User: The target is a sulfurtransferase TusA family protein from Acetobacteraceae: MDDTAQSAGPSAASPSTGAPRPPAPELLLDVKGLSCPLPVLRANRMLRGMPEGSRLRVLATDRAAVQDFHAFCRETGHALVAFGEEAGVLSFTIRRRSDPPA

The starting nanobody is: QWQLVESGGGLVQAGGSLRLSCTASGRISSLFLIGWYRQTAGNEREWVAYISSDDFTTYADSVKGRFTISRDNAKNTVYLQMNSLKPEDTAVYYCAASSRRTVEVESPEFYDSWGQGTPVTVSS

A model of the two together, with the target as the first chain:
């Protein structure tokens, strides 16, 4: 029995035998070149108009974005489901939270 | 490549606290992310929290406000402080780490090192 990193969470197929689950639909927000607070403000505006559970990928270059998006997701309840840096560009993928029932 | 060893699990009553530790064989400051997963019998591993190399933290919704992840680079250790524990927090807790600079946080395959797990039981 293999305990290492079984396909918890990402598998779309029946028990662990198929191809990787296709990526969730996502929108792209390009805020490279913009400084705090604009990347978070633009992301918030887009997320408000997005369906629950959908994803927003944000590209930024302002280093403050790492702190800002971690704080933003903590405060709003959106999930920061990916982040990284490649070639000077910061990338954040945010999953829109589910709103509580009215 | 990296060896991770969890400790600090045990039996605790609901409302109580535990602190888990994850000690690494290499310098944890060179890892991009270190996080915690948990697994109950018959279920897939569930992501709990991570801490980045720059000490930024994120938590799963089910533990926000109750759990705190932190890091001590001098001791080469990541901690998970678990407060206000509930019976549904009962699980085997695993430490995981990624040296890759881009990570899907909730996807176990993006973590290239795993500990053996430390069991936590929360009684009602």
């Amino acid at each position: 029995m293999d305990d290492t990193a079984q396909s918890a969470g990402p598998s779309a197929a029946s028990p662990s035998t198929g191809a990787p689950r296709p990526p969730a639909p996502e929108l792209l927000l390009d805020v490279k070149g913009l400084s705090c607070p604009l990347p978070v403000l633009r992301a918030n505006r887009m997320l408000r108009g997005m369906p629950e559970g959908s994803r927003l990928r944000v590209l930024a270059t302002d280093r403050a974005a790492v702190q800002d998006f971690h704080a933003f997701c903590r405060e709003t309840g959106h999930a920061l489901v990916a982040f990284g840096e490649e070639a000077g560009v910061l990338s954040f993928t945010i999953r829109r939270r589910s709103d509580p029932p009215a | 490549q990296w060896q991770l060893v969890e400790s600090g699990g045990g039996l605790v009553q609901a409302g109580g606290s535990l602190r888990l530790s994850c000690t690494a064989s290499g310098r944890i400051s060179s890892l991009f992310l270190i996080g915690w997963y948990r697994q109950t019998a018959g279920n897939e591993r569930e992501w709990v929290a991570y801490i980045s190399s720059d000490d930024f933290t994120t938590y799963a919704d089910s533990v926000k406000g109750r759990f705190t992840i932190s890091r001590d680079n001098a001791k080469n250790t990541v901690y998970l402080q678990m407060n206000s524990l509930k019976p549904e927090d009962t699980a085997v807790y695993y430490c995981a780490a990624s040296s890759r600079r881009t990570v899907e946080v909730e996807s176990p395959e993006f973590y290239d090192s795993w500990g053996q797990g430390t069991p936590v039981t929360v009684s009602s």

Advisor: All structures and outcomes here are computed predictions, untested by experiment.

User: Numbering sequentially along each chain, the first round is Glu106Ile in the binder's CDR3. Would you keep it or drop it?

Advisor: Drop it; predicted binding suffers. Neither this variant nor the starting design is placed reliably on the target, so contacts cannot explain why.

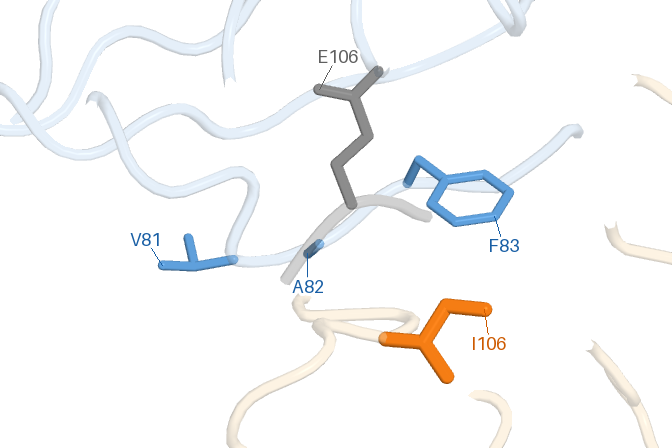
Glu106Ile near target Val81, Ala82 and Phe83, with the old binder overlaid on the new pose (old side chain grey, new orange, target residues blue). Throughout, dashed lines are the polar contacts of just the one model drawn; only those that persist from model to model count as bonds in the text.

User: Is Thr57Ala, in CDR2, likely to harm binding?

Advisor: No, it is predicted to be about neutral. The pose is uncertain with either residue, and the start remains the best design so far.

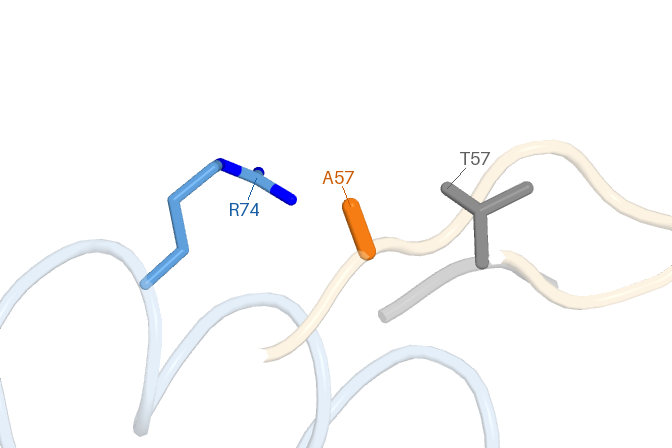
Thr57Ala near target Arg74.

User: Does Thr58Asn, next door, reduce affinity for the target?

Advisor: No, it raises predicted affinity. A credible pose now appears, with Asn58 hydrogen bonding to the backbone of Leu80 in a target strand. Asparagine's amide reaches farther than threonine's hydroxyl, which may help anchor CDR2. This swap is carried forward.

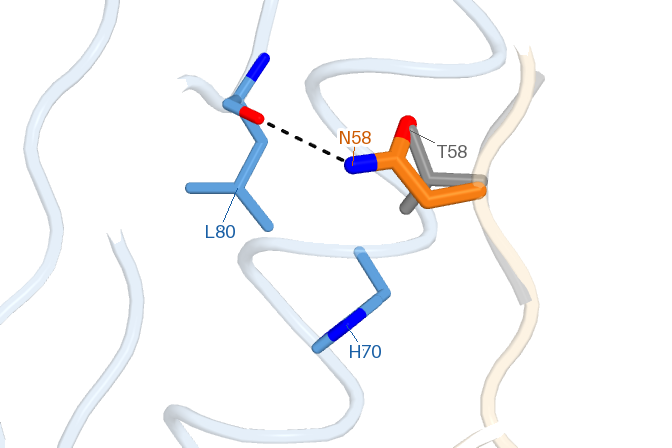
Thr58Asn with target His70 and Leu80.

User: With Asn58 in place, is complex formation favoured or disfavoured by Glu106Trp?

Advisor: Strongly disfavoured, in the prediction. In the best design so far, Glu106 forms a salt bridge with Arg95 on a target strand. Tryptophan replaces that negative charge with a bulky ring, and the binder no longer has a dependable pose.

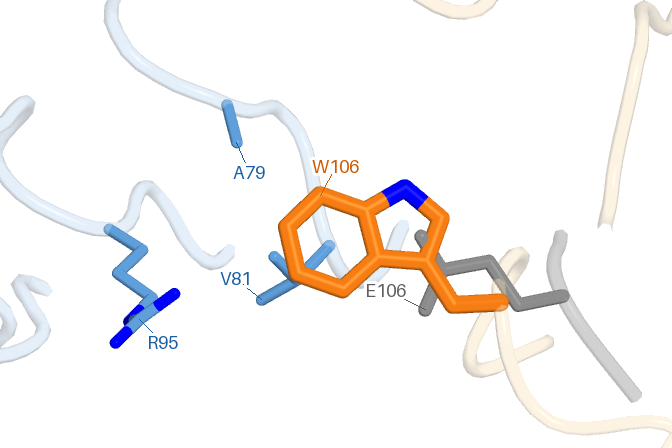
Glu106Trp with target Ala79, Val81 and Arg95.

User: Is Phe56Tyr, in CDR2, better, worse or the same as the best design so far?

Advisor: About the same for predicted binding. Both rings rest against Val66, Gln67 and His70 on a target helix, and the extra hydroxyl seems to add nothing. Phe56 stays.

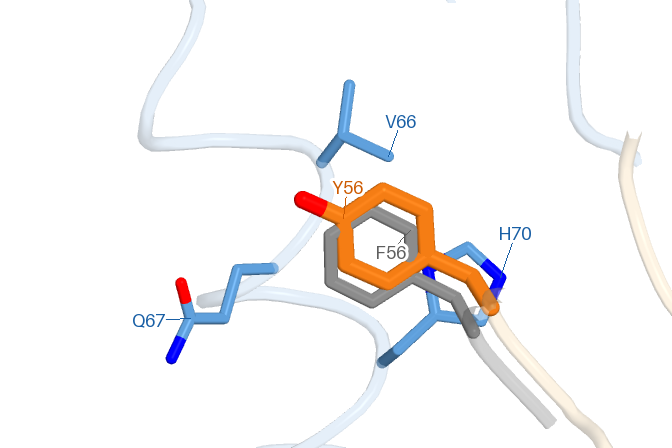
Phe56Tyr with target Val66, Gln67 and His70.

User: Does Phe32Ser, in CDR1, leave binding unchanged?

Advisor: No, predicted binding goes down. Phe32 lies against target strand residues Phe83 and Gly84, whereas with serine the pose becomes uncertain. Glycine leaves the target backbone exposed, and a broad ring probably covers it better than a small polar group.

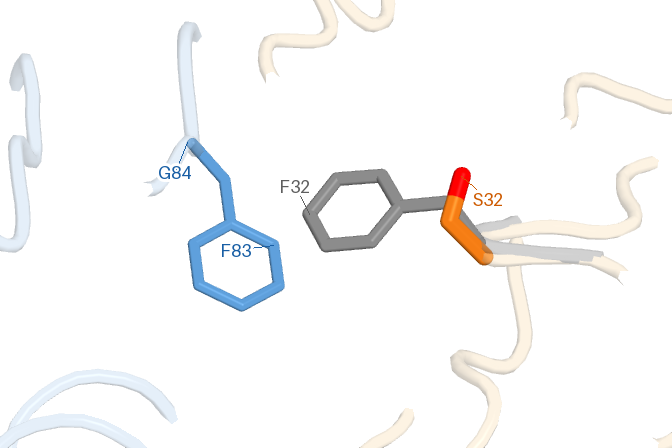
Phe32Ser, overlaid on the earlier design's pose, with target Phe83 and Gly84.

User: Would you keep Phe32Pro or drop it?

Advisor: Drop it; modelled binding suffers. Proline loses the contact with target Phe83 and Gly84 and finds no consistent replacement. Although nonpolar, its ring curls back onto its own backbone and probably lacks the reach.

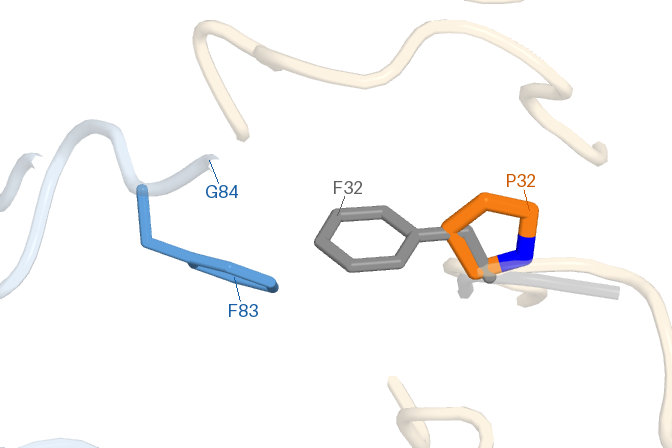
Phe32Pro with target Phe83 and Gly84.

User: Is Phe32Gly likely to be harmful?

Advisor: Yes, it is predicted to harm binding. Glycine makes no lasting contact with the target. Binder Ser52 now meets target Phe83, but apparently cannot make up for the missing ring, so Phe32 stays.

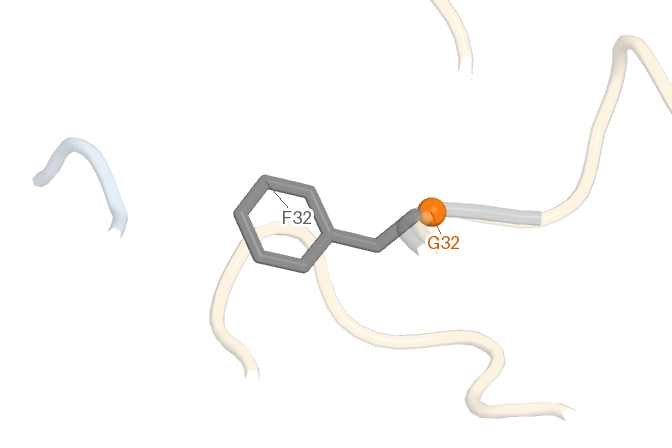
Phe32Gly, with the old binder overlaid on the new pose and no target residue near enough to draw.

User: Does Glu106Ile reduce affinity now that the binder has Asn58?

Advisor: Yes, it sharply reduces predicted affinity. Isoleucine cannot form the salt bridge to target Arg95, and the binder's placement becomes unreliable. The penalty is larger than in the first round, perhaps because there is now a defined interface to lose.

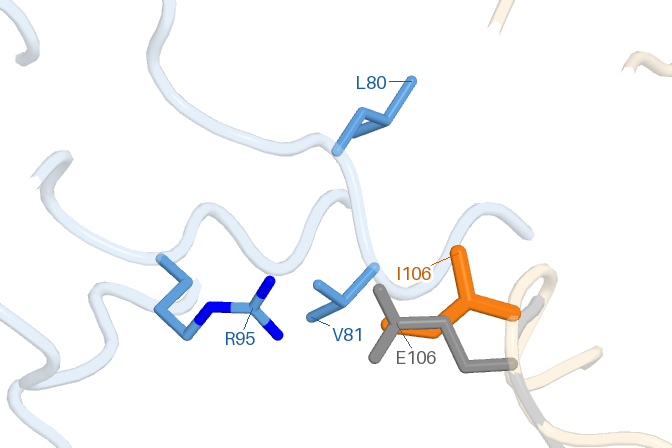
Glu106Ile with target Leu80, Val81 and Arg95.

User: Is complex formation favoured or disfavoured by Val103Gly, in CDR3?

Advisor: Heavily disfavoured, as modelled. Val103 makes a backbone-to-backbone hydrogen bond with target Phe83, while the glycine variant has no trustworthy pose. Glycine could form that bond too, but its flexibility may make a strand-like shape harder to hold.

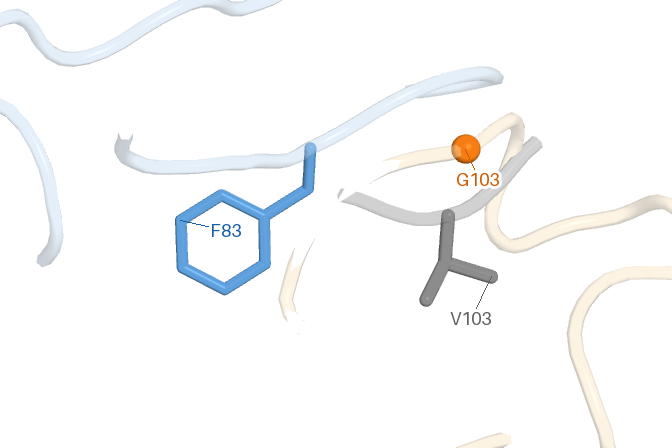
Val103Gly, overlaid on the earlier design's pose, with target Phe83.

User: Is Glu106Leu better, worse or the same as the best design so far?

Advisor: Worse for predicted binding. Leucine settles against target Val81 and the pose shifts, but the salt bridge to target Arg95 is gone. A hydrophobic contact seems a poor trade for that charge pair.

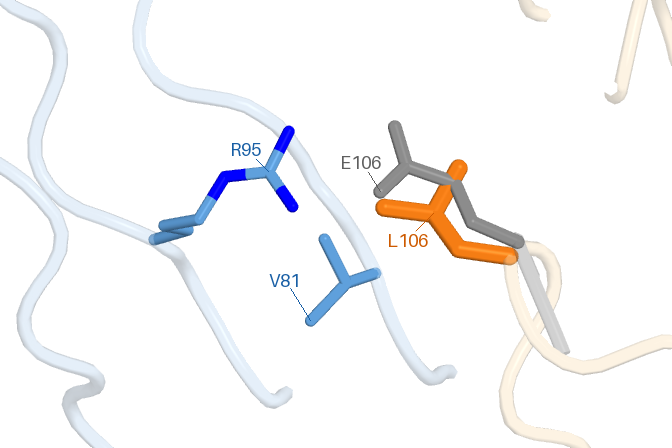
Glu106Leu with target Val81 and Arg95, the old binder overlaid on the new pose.

User: Does Val103Thr leave binding unchanged?

Advisor: No, computed binding goes down. The backbone hydrogen bond with target Phe83 survives, so the contacts do not explain the loss. Threonine resembles valine in shape, and its hydroxyl may simply suit this spot less well than a methyl.

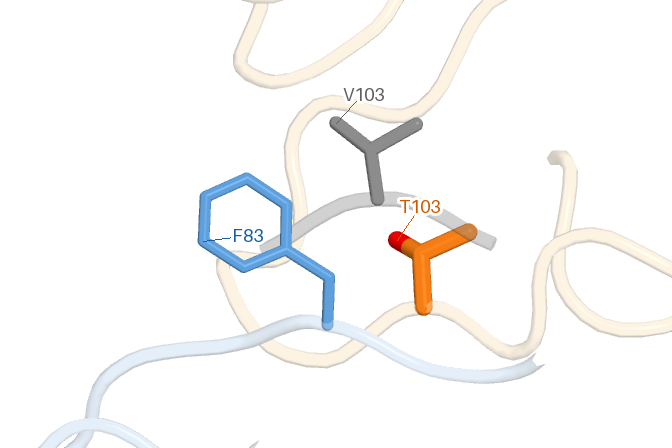
Val103Thr with target Phe83.

User: Would you keep Glu106Gln or drop it?

Advisor: Drop it; binding is expected to suffer. Glutamine only grazes target Val81 and Arg95, with no salt bridge. Because it is nearly glutamate's size but neutral, this round is the clearest sign that the charge matters.

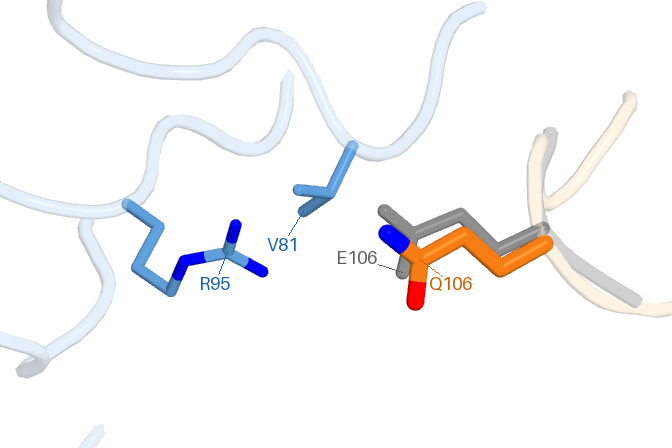
Glu106Gln with target Val81 and Arg95, the old binder overlaid on the new pose.

User: Is Tyr50Lys, in CDR2, likely to harm binding?

Advisor: Yes, the predicted harm is large. Tyr50 both presses against target His70 and hydrogen bonds to it; with lysine, no convincing pose emerges. A flexible, charged chain probably cannot stand in for the rigid ring and its hydroxyl.

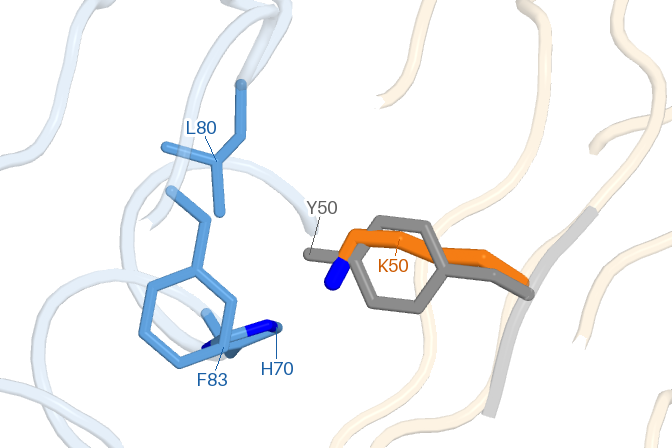
Tyr50Lys, overlaid on the earlier design's pose, with target His70, Leu80 and Phe83.

User: Does Phe56Thr reduce affinity?

Advisor: No, it greatly raises predicted affinity. Threonine keeps the contacts with target Val66, Gln67 and His70 and adds a hydrogen bond to that histidine. Binder Asp54 also engages the target, gaining a salt bridge with Arg63, contact with Val66 and a backbone hydrogen bond to Gln67. A side chain smaller than phenylalanine or tyrosine may let CDR2 sit closer to the helix. Thr56 joins Asn58 in the best design so far.

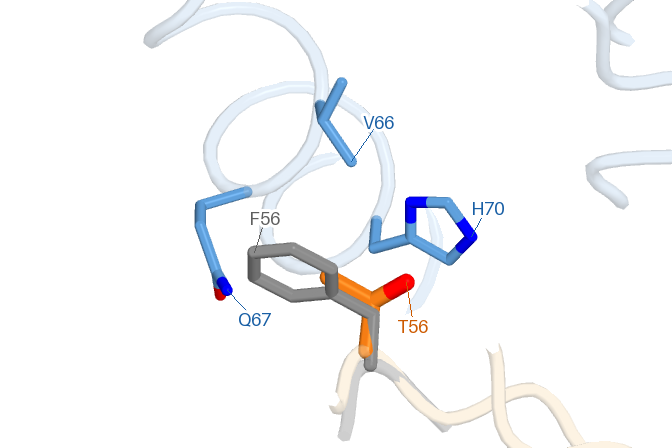
Phe56Thr with target Val66, Gln67 and His70.

User: Is complex formation favoured or disfavoured by Thr102Gln, in CDR3?

Advisor: Favoured, according to the prediction. Thr102 only brushes target Phe83, Gly84 and Glu85, whereas glutamine fits against Gly84. Its greater length probably lets it cover that exposed stretch of strand. This swap is also carried forward.

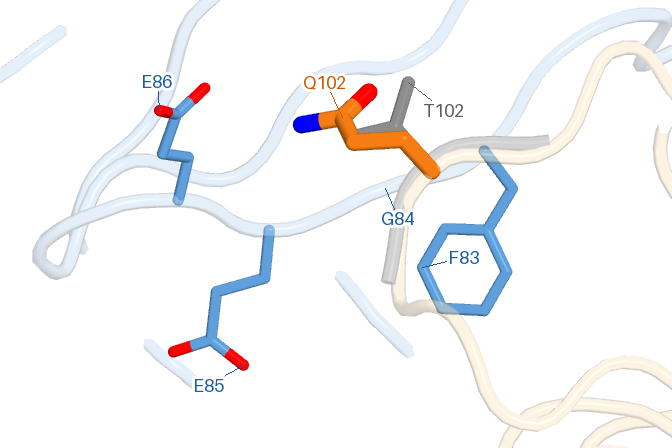
Thr102Gln with target Phe83, Gly84, Glu85 and Glu86.

User: Is the neighbouring swap, Arg101Gln, better, worse or the same as the best design so far?

Advisor: Worse for modelled binding. Glutamine keeps the backbone hydrogen bond with target Glu85 but loses the salt bridge to it. Arg101 also sits near the like-charged target Arg63, yet the attraction appears to outweigh that repulsion.

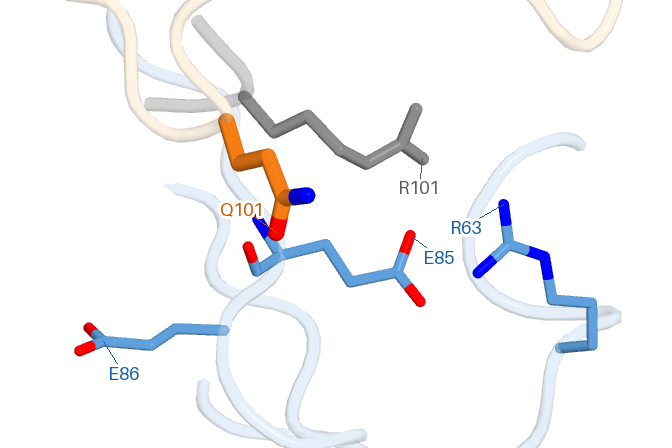
Arg101Gln with target Arg63, Glu85 and Glu86.

User: Does Glu104Asp, in CDR3, leave binding unchanged?

Advisor: No, predicted binding falls steeply. Glu104 only skims target Arg55, Val81 and Ala82, while aspartate forms a salt bridge with Arg55 and sits against Ala82. Elsewhere, however, binder Leu33 loses contact with target Phe83, and binder Asp54 loses its contact with target Val66 and its backbone hydrogen bond to Gln67. Engaging the shorter side chain may pull the rest of the interface out of line.

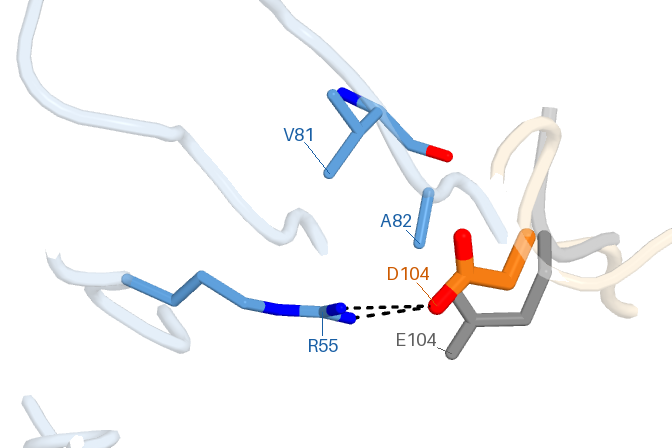
Glu104Asp with target Arg55, Val81 and Ala82.

User: Which design ranks best overall?

Advisor: The one combining Phe56Thr, Thr58Asn and Thr102Gln. Its predicted binding is far better than the start's, and its interface is modelled with confidence.

Its sequence is: QWQLVESGGGLVQAGGSLRLSCTASGRISSLFLIGWYRQTAGNEREWVAYISSDDTTNYADSVKGRFTISRDNAKNTVYLQMNSLKPEDTAVYYCAASSRRQVEVESPEFYDSWGQGTPVTVSS

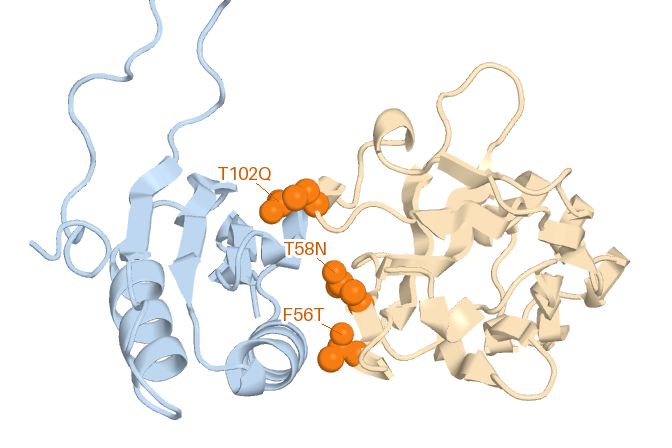
The whole final complex, with the target pale blue, the binder pale orange and side chains that differ from the start as orange spheres.

User: What does this target want from a binder?

Advisor: The predictions favour gripping its helix and strands together. On the helix, they favour a hydroxyl-bearing ring at binder position 50 and a small hydrogen-bonding threonine at 56, both meeting target His70, plus an acidic residue at 54 for target Arg63. The amide of binder Asn58 ties CDR2 to the target backbone at Leu80.

Along the strands, binder Arg101, Val103 and Val105 pair backbone to backbone with target Glu85, Phe83 and Val81, respectively. The binder's aromatic Phe32, hydrophobic Leu33 and long Gln102 cover the patch at target Phe83 and Gly84. Charges should be complementary: positive at binder 101 for target Glu85, and negative at 106 for target Arg95.

In the binder, the predictions argue against small residues at 32, lysine at 50, aromatic rings at 56, glycine or threonine at 103, and removing the charge at 101 or 106. They also disfavour shortening Glu104 to aspartate, where a new salt bridge comes with lost contacts elsewhere.